The target is a type II toxin-antitoxin system RelE/ParE family toxin from Bacteroidaceae.

Target sequence: MAEIIWTRRANHERIAPLSYVEKTFGIRTAERIYERTNSFIHALTAHPFLGSPEPLLENRRTEYRSLVIHKHTKLIYRIQADKIFIVDLWDTRREPSHLIRRIRGK

Starting nanobody, numbered sequentially: QVQLQESGGGLVQAGGSLRLSCAASGSIFMFPTMGWYRQAPGKEREFVAGIRLAGTAKYADSVKGRFTISRDNDTVYLQMNSLKPEDTAVYYCAAKNSFSLSPDRDGAYWGQGTQVTVSS

All structures and binding outcomes here come from computational prediction, not measurement.

Problem: In the nanobody, CDR1 Phe29 packs against target Asn38 and Ile41, while CDR2 Arg52 touches target Ile27 and forms a salt bridge with Glu22. What do F29L and R52K do together?

Solution: Predicted binding is weaker, and the mutant cannot be placed reliably. Both side chains are shorter and may lose reach. The starting design remains the template, the best design so far.

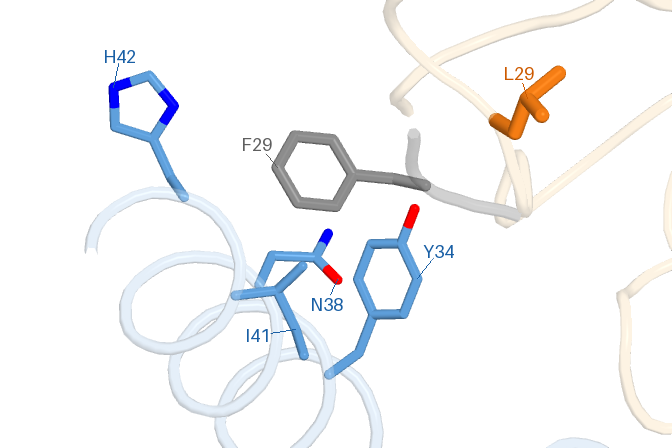
F29L overlaid on the template's pose near target Asn38 and Ile41, with old side chains gray, new ones orange and target residues blue. Each close-up shows one of several predicted models, with close polar atoms joined by dashes; the text counts only contacts that most of the models share.

Problem: CDR1 Met30 packs against target Asn11, Arg14 and Ile15, and its backbone hydrogen-bonds to Tyr34, which CDR3 Asn97 grazes. What follows from M30L with N97I?

Solution: Predicted affinity rises, making this the template. Leu30 keeps all but the Asn11 contact, and Ile97 still grazes Tyr34. Binder Ile28 gains a backbone hydrogen bond to target Arg14, and binder Ala54 meets Glu22 and Lys23. Either mutation may improve the seating.

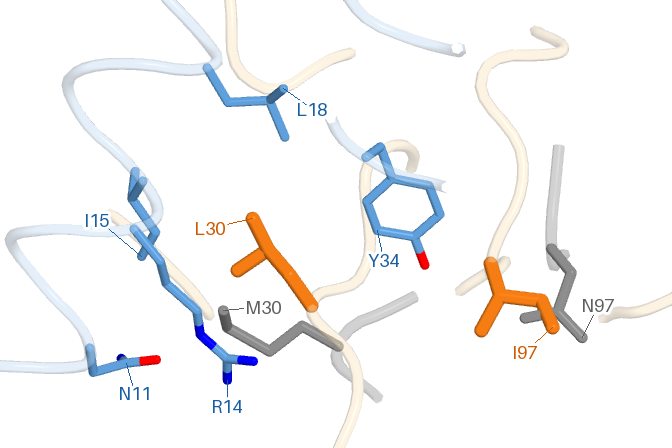
M30L and N97I with target Arg14, Ile15 and Tyr34.

Problem: CDR1 Ile28 packs against target Ile4 and Ile41, with backbone hydrogen bonds to Trp6 and Arg14. CDR2 Ala54 touches target Glu22 and Lys23. How does I28D with A54R fare?

Solution: Predicted binding is much weaker, with no dependable pose. A charge beside the isoleucines or crowding at position 54 could be responsible.

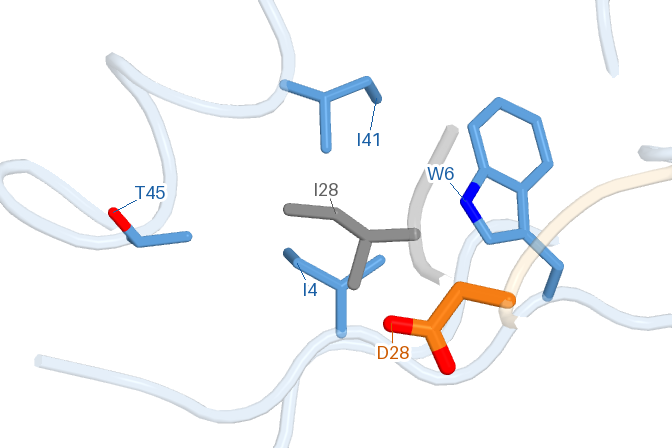
I28D near target Ile4, Trp6 and Ile41.

Problem: Binder Leu30 lies against target Arg14 and Ile15. What happens with L30N?

Solution: Predicted affinity falls sharply. Asn30 keeps Ile15 and the backbone bond to Tyr34, and hydrogen-bonds to Asn11, but loses Arg14. The new bond apparently cannot replace hydrophobic packing.

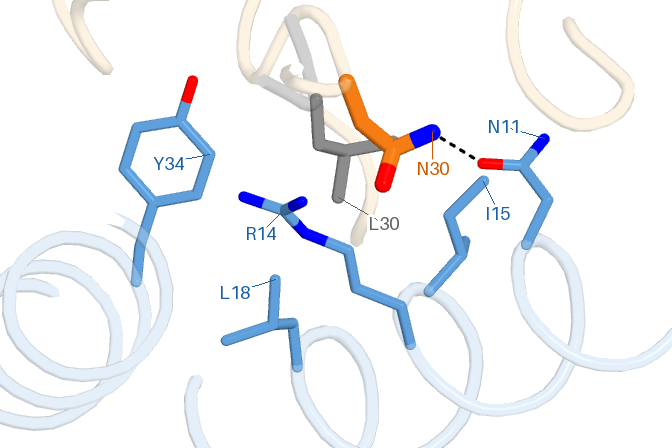
L30N with target Asn11, Arg14 and Ile15.

Problem: Binder Leu30 packs on target Arg14 and Ile15, and binder Ile97 brushes Tyr34. What about L30I with I97N?

Solution: The pair is predicted to impair binding. Ile30 adds packing on Tyr34 and Asn97 hydrogen-bonds to it, so the contacts do not explain the loss.

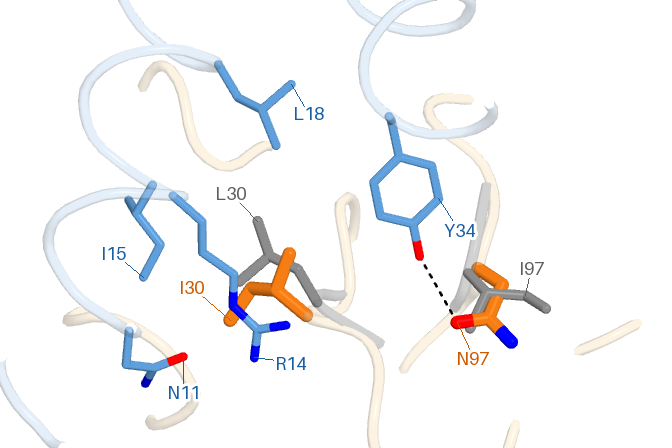
L30I and I97N around target Ile15 and Tyr34.

Problem: Binder Ile28 contacts target Ile4 and Ile41, and binder Phe29 contacts Asn38 and Ile41. What is the effect of I28T with F29Y?

Solution: Predicted binding is stronger, and both mutations enter the template. Thr28 loses Ile41 but keeps Ile4 and both backbone bonds, while Tyr29 packs as phenylalanine did. Added polarity may suit this site, though neither mutation is tested alone.

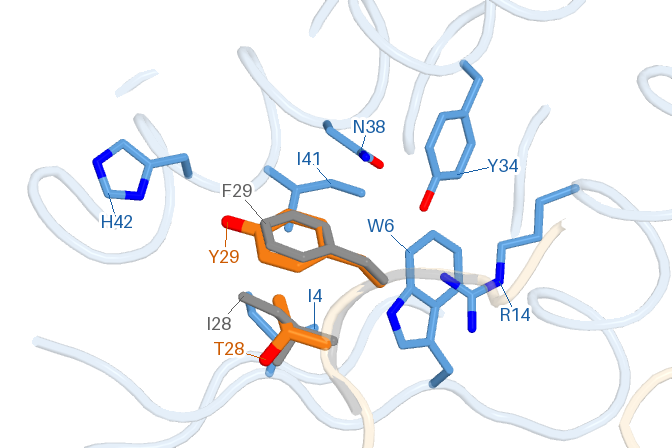
I28T and F29Y near target Ile4, Asn38 and Ile41.

Problem: CDR1 Ser27 only skims target Trp6 and Arg14. How does S27Q affect binding?

Solution: It is expected to enhance affinity and joins the template. Gln27 touches the same residues just as lightly, leaving the gain unexplained.

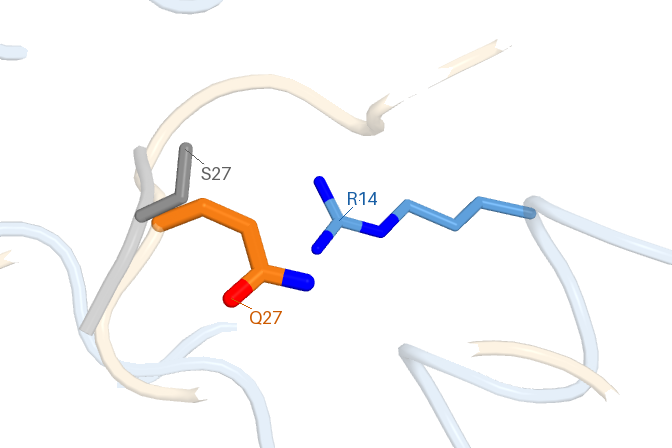
S27Q beside target Arg14.

Problem: CDR1 Pro32 rests against target Tyr34. What does P32K do?

Solution: Predicted affinity drops steeply, and no reliable pose emerges. Proline probably both shapes the loop and offers a compact nonpolar face to the aromatic ring, roles that suit flexible, charged lysine poorly.

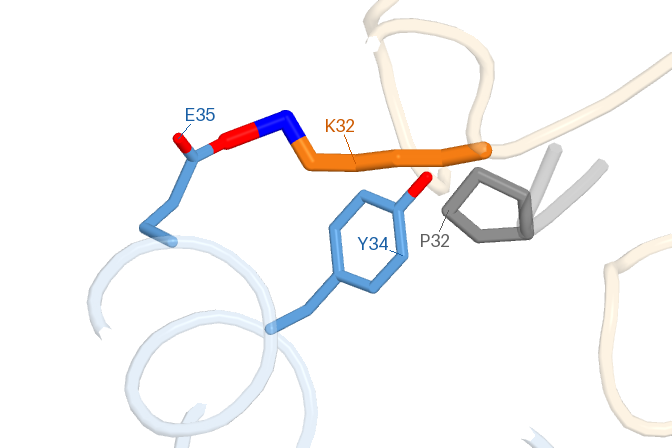
P32K near target Tyr34 and Glu35.

Problem: In the current template, the backbone of binder Ile97 hydrogen-bonds to target Tyr34. What comes of I97G?

Solution: It is predicted to impair binding severely. Gly97 makes no lasting contact, and binder Thr28 and Leu30 lose their backbone bond and packing, respectively, with target Arg14, although some contacts form elsewhere. Glycine may leave CDR3 too flexible to hold its backbone in place.

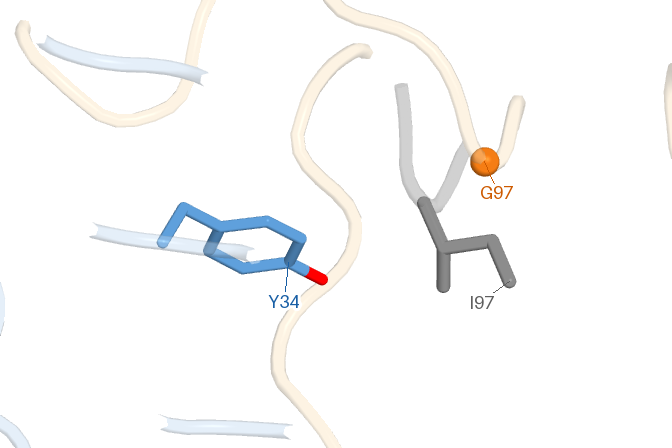
I97G beside target Tyr34.

Problem: CDR3 Phe99 packs among target Leu18, Glu22, Ile27, Ala30, Glu31 and Tyr34. What results from F99M?

Solution: Predicted binding is far weaker, and the placement becomes uncertain. Methionine is hydrophobic too, which suggests that this pocket also needs the ring's broad, rigid shape.

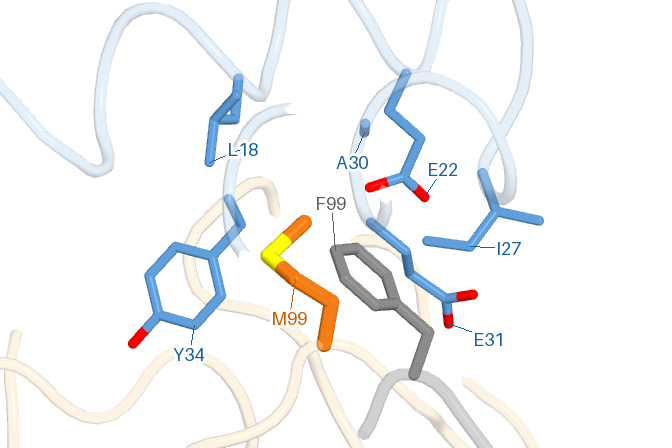
F99M among target Leu18, Ile27, Ala30 and Tyr34.

Problem: Binder Leu30 touches target Arg14 and Ile15, and CDR2 Leu53 touches Leu18 and Ser19. How do L30T and L53E perform together?

Solution: They are expected to reduce affinity greatly, and the model finds no convincing pose. Both put polar groups against a helix face bearing Ile15 and Leu18, probably sacrificing hydrophobic packing.

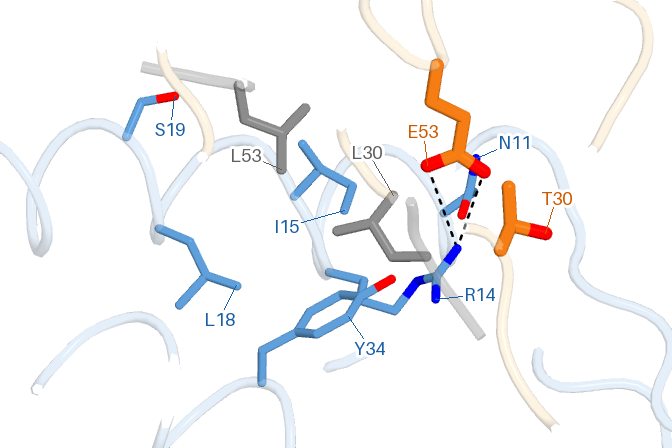
L30T and L53E along target Ile15, Leu18 and Ser19.

Problem: Binder Pro32 meets target Tyr34, and binder Ala54 meets Glu22 and Lys23. What happens with P32G and A54Y?

Solution: Predicted affinity falls a long way, and the nanobody shifts. Tyr54 packs on target Leu18, Ser19 and Glu22 and hydrogen-bonds to Glu22, but Gly32 has no stable contact and binder Thr28 loses Ile4, Trp6 and Arg14. A looser loop or the bulky tyrosine may displace CDR1.

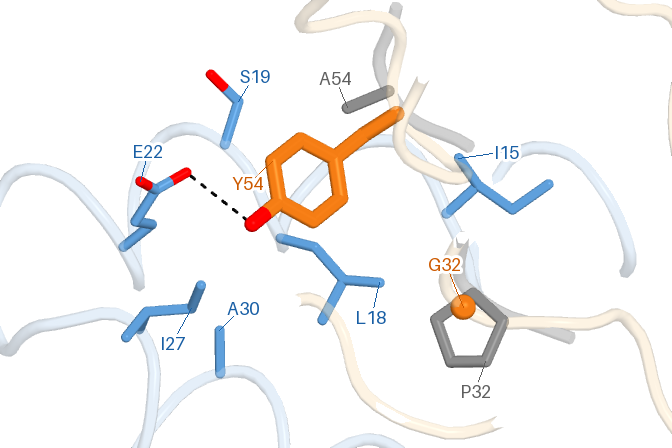
A54Y and P32G with target Leu18, Ser19 and Glu22, the template overlaid on the mutant's pose.

Problem: Binder Ala54 sits against target Glu22 and Lys23, while binder Ile97 makes its backbone bond to Tyr34. What does A54S with I97F bring?

Solution: Predicted binding is weaker. Ser54 adds a hydrogen bond to Glu22, but Phe97 only grazes Tyr34, and binder Phe99 loses target Leu18 and Glu22. Disturbed CDR3 packing may outweigh the new bond.

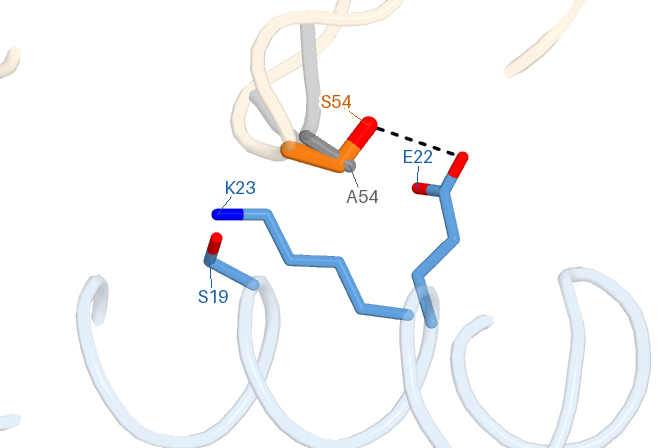
A54S near target Glu22 and Lys23.

Problem: Binder Tyr29 covers target Asn38 and Ile41. What is the effect of Y29V?

Solution: A large loss of affinity is predicted. Val29 leaves both partners and merely brushes Tyr34, and hydrogen bonds to target Asn11, Arg14 and Tyr34 disappear elsewhere. Valine seems too short to anchor the loop.

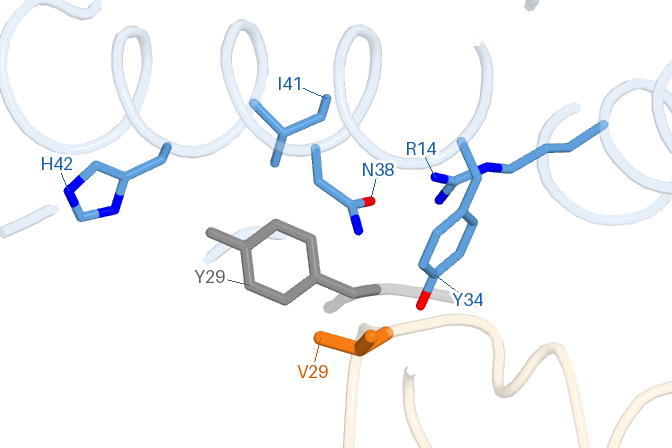
Y29V near target Tyr34, Asn38 and Ile41.

Problem: Binder Arg52 pairs with target Glu22 and touches Ile27, while binder Ala54 contacts Glu22 and Lys23. How does R52Y with A54R turn out?

Solution: Predicted binding is much weaker, without a trustworthy pose. Tyrosine cannot form the salt bridge, and Arg54 may be crowded or repelled by target Lys23.

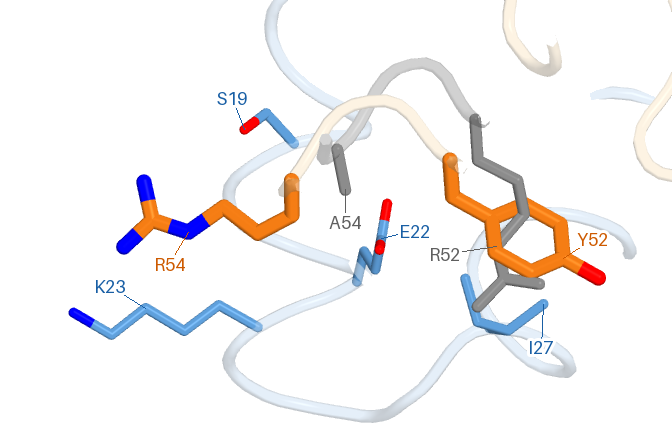
R52Y and A54R near target Glu22, Lys23 and Ile27.

Problem: Binder Tyr29 packs on target Asn38 and Ile41, and binder Ala54 on Glu22 and Lys23. What follows from Y29H with A54G?

Solution: Predicted affinity falls heavily, and the pose is unresolved. Histidine's smaller, more polar ring may cover Ile41 poorly, while glycine removes alanine's methyl group. Their effects cannot be separated.

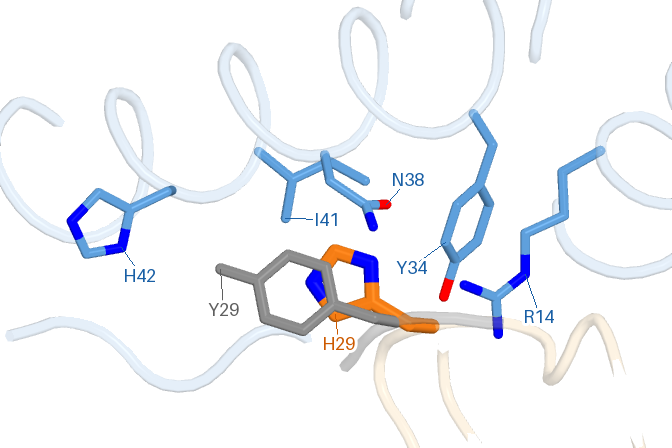
Y29H overlaid on the template's pose near target Asn38 and Ile41.

Problem: Binder Phe99 occupies the pocket lined by target Leu18, Ile27, Ala30 and Tyr34. What does F99H do?

Solution: It is expected to reduce affinity drastically, leaving no well-defined pose. A ring alone is evidently insufficient, as histidine is probably too small and polar here.

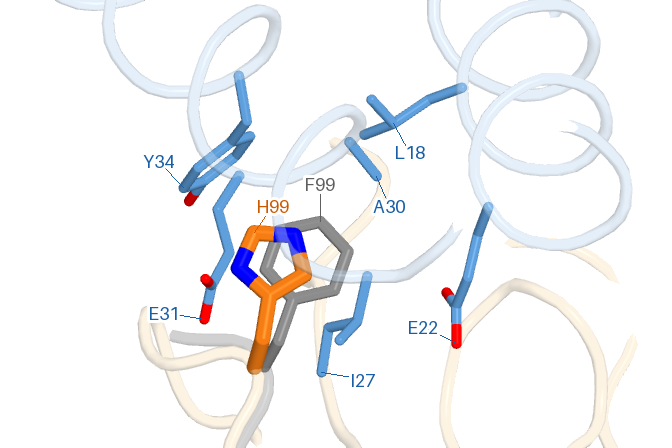
F99H overlaid on the template's pose among target Leu18, Ile27 and Tyr34.

Problem: Binder Tyr29 contacts target Asn38 and Ile41, and binder Leu30 contacts Arg14 and Ile15. What about Y29F with L30I?

Solution: Binding is predicted to weaken. Both positions keep their partners and Ile30 adds target Leu18, so the contacts offer no clear cause. Both mutants containing L30I fall behind, hinting that leucine's shape fits better, though each carries a second mutation.

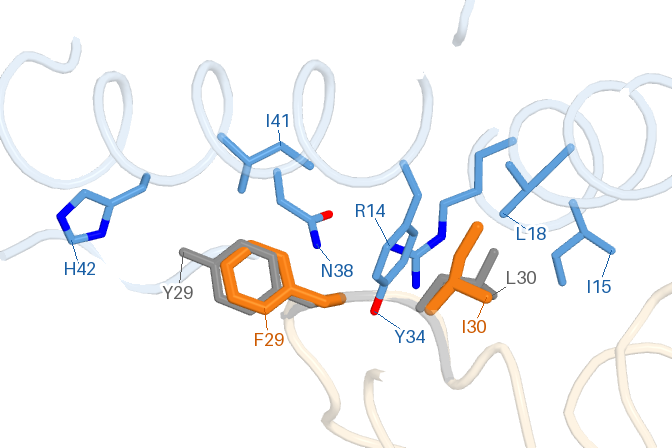
Y29F and L30I near target Ile15, Leu18, Asn38 and Ile41.

Problem: Binder Pro32 and Phe99 both touch target Tyr34, with Phe99 also filling the neighboring pocket. What results from P32I and F99E?

Solution: The pair is predicted to impair binding greatly, and no credible pose remains. Burying glutamate near target Glu22 and Glu31 is likely costly, and losing proline may add to the penalty.

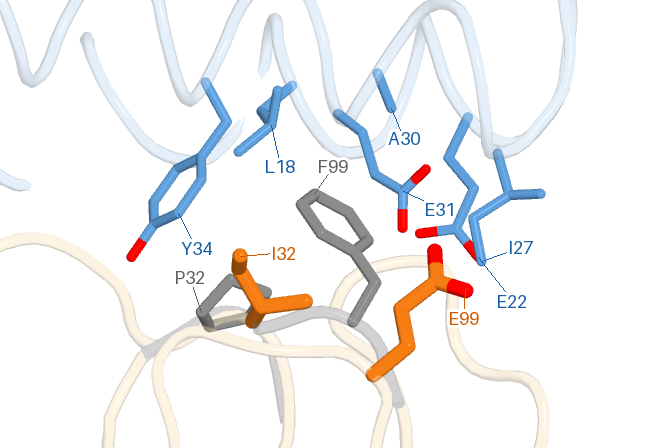
P32I and F99E overlaid on the template's pose near target Glu22, Glu31 and Tyr34.

The best design carries S27Q, I28T, F29Y, M30L and N97I. Its interface is confidently modelled, and its predicted binding is far stronger than that of the starting nanobody.

Final sequence: QVQLQESGGGLVQAGGSLRLSCAASGQTYLFPTMGWYRQAPGKEREFVAGIRLAGTAKYADSVKGRFTISRDNDTVYLQMNSLKPEDTAVYYCAAKISFSLSPDRDGAYWGQGTQVTVSS

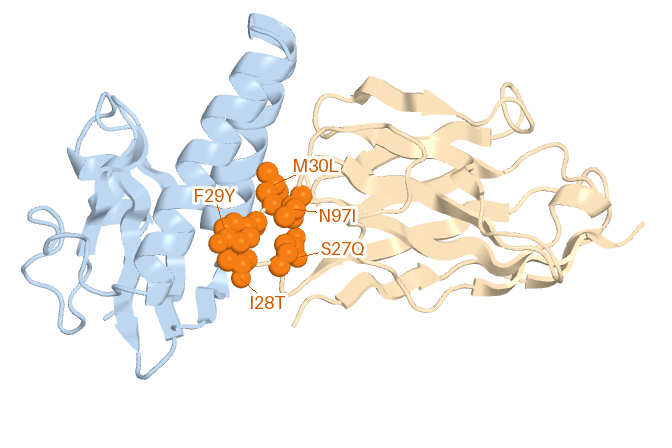
The final complex, with the target pale blue, the nanobody pale orange and side chains that differ from the start as orange spheres.

Against this target, the predictions favor hydrophobic packing on the helices around Tyr34. The binder does best with phenylalanine at 99 in the pocket of target Leu18, Ile27 and Ala30, a large aromatic at 29 over Asn38 and Ile41, leucine at 30 against Arg14 and Ile15, and proline at 32 on Tyr34. Backbone hydrogen bonds from binder Thr28, Leu30 and Ile97 appear to secure the loops, and glutamine is preferred to serine at 27 for unclear reasons.

In CDR2, the predictions support keeping the Arg52 salt bridge to target Glu22, nonpolar Leu53 and small Ala54, although these were changed only in double mutants. They disfavor polar residues at binder positions 30 and 99, a short side chain at 29, glycine at 97, replacing Pro32, and trading packing for an extra hydrogen bond.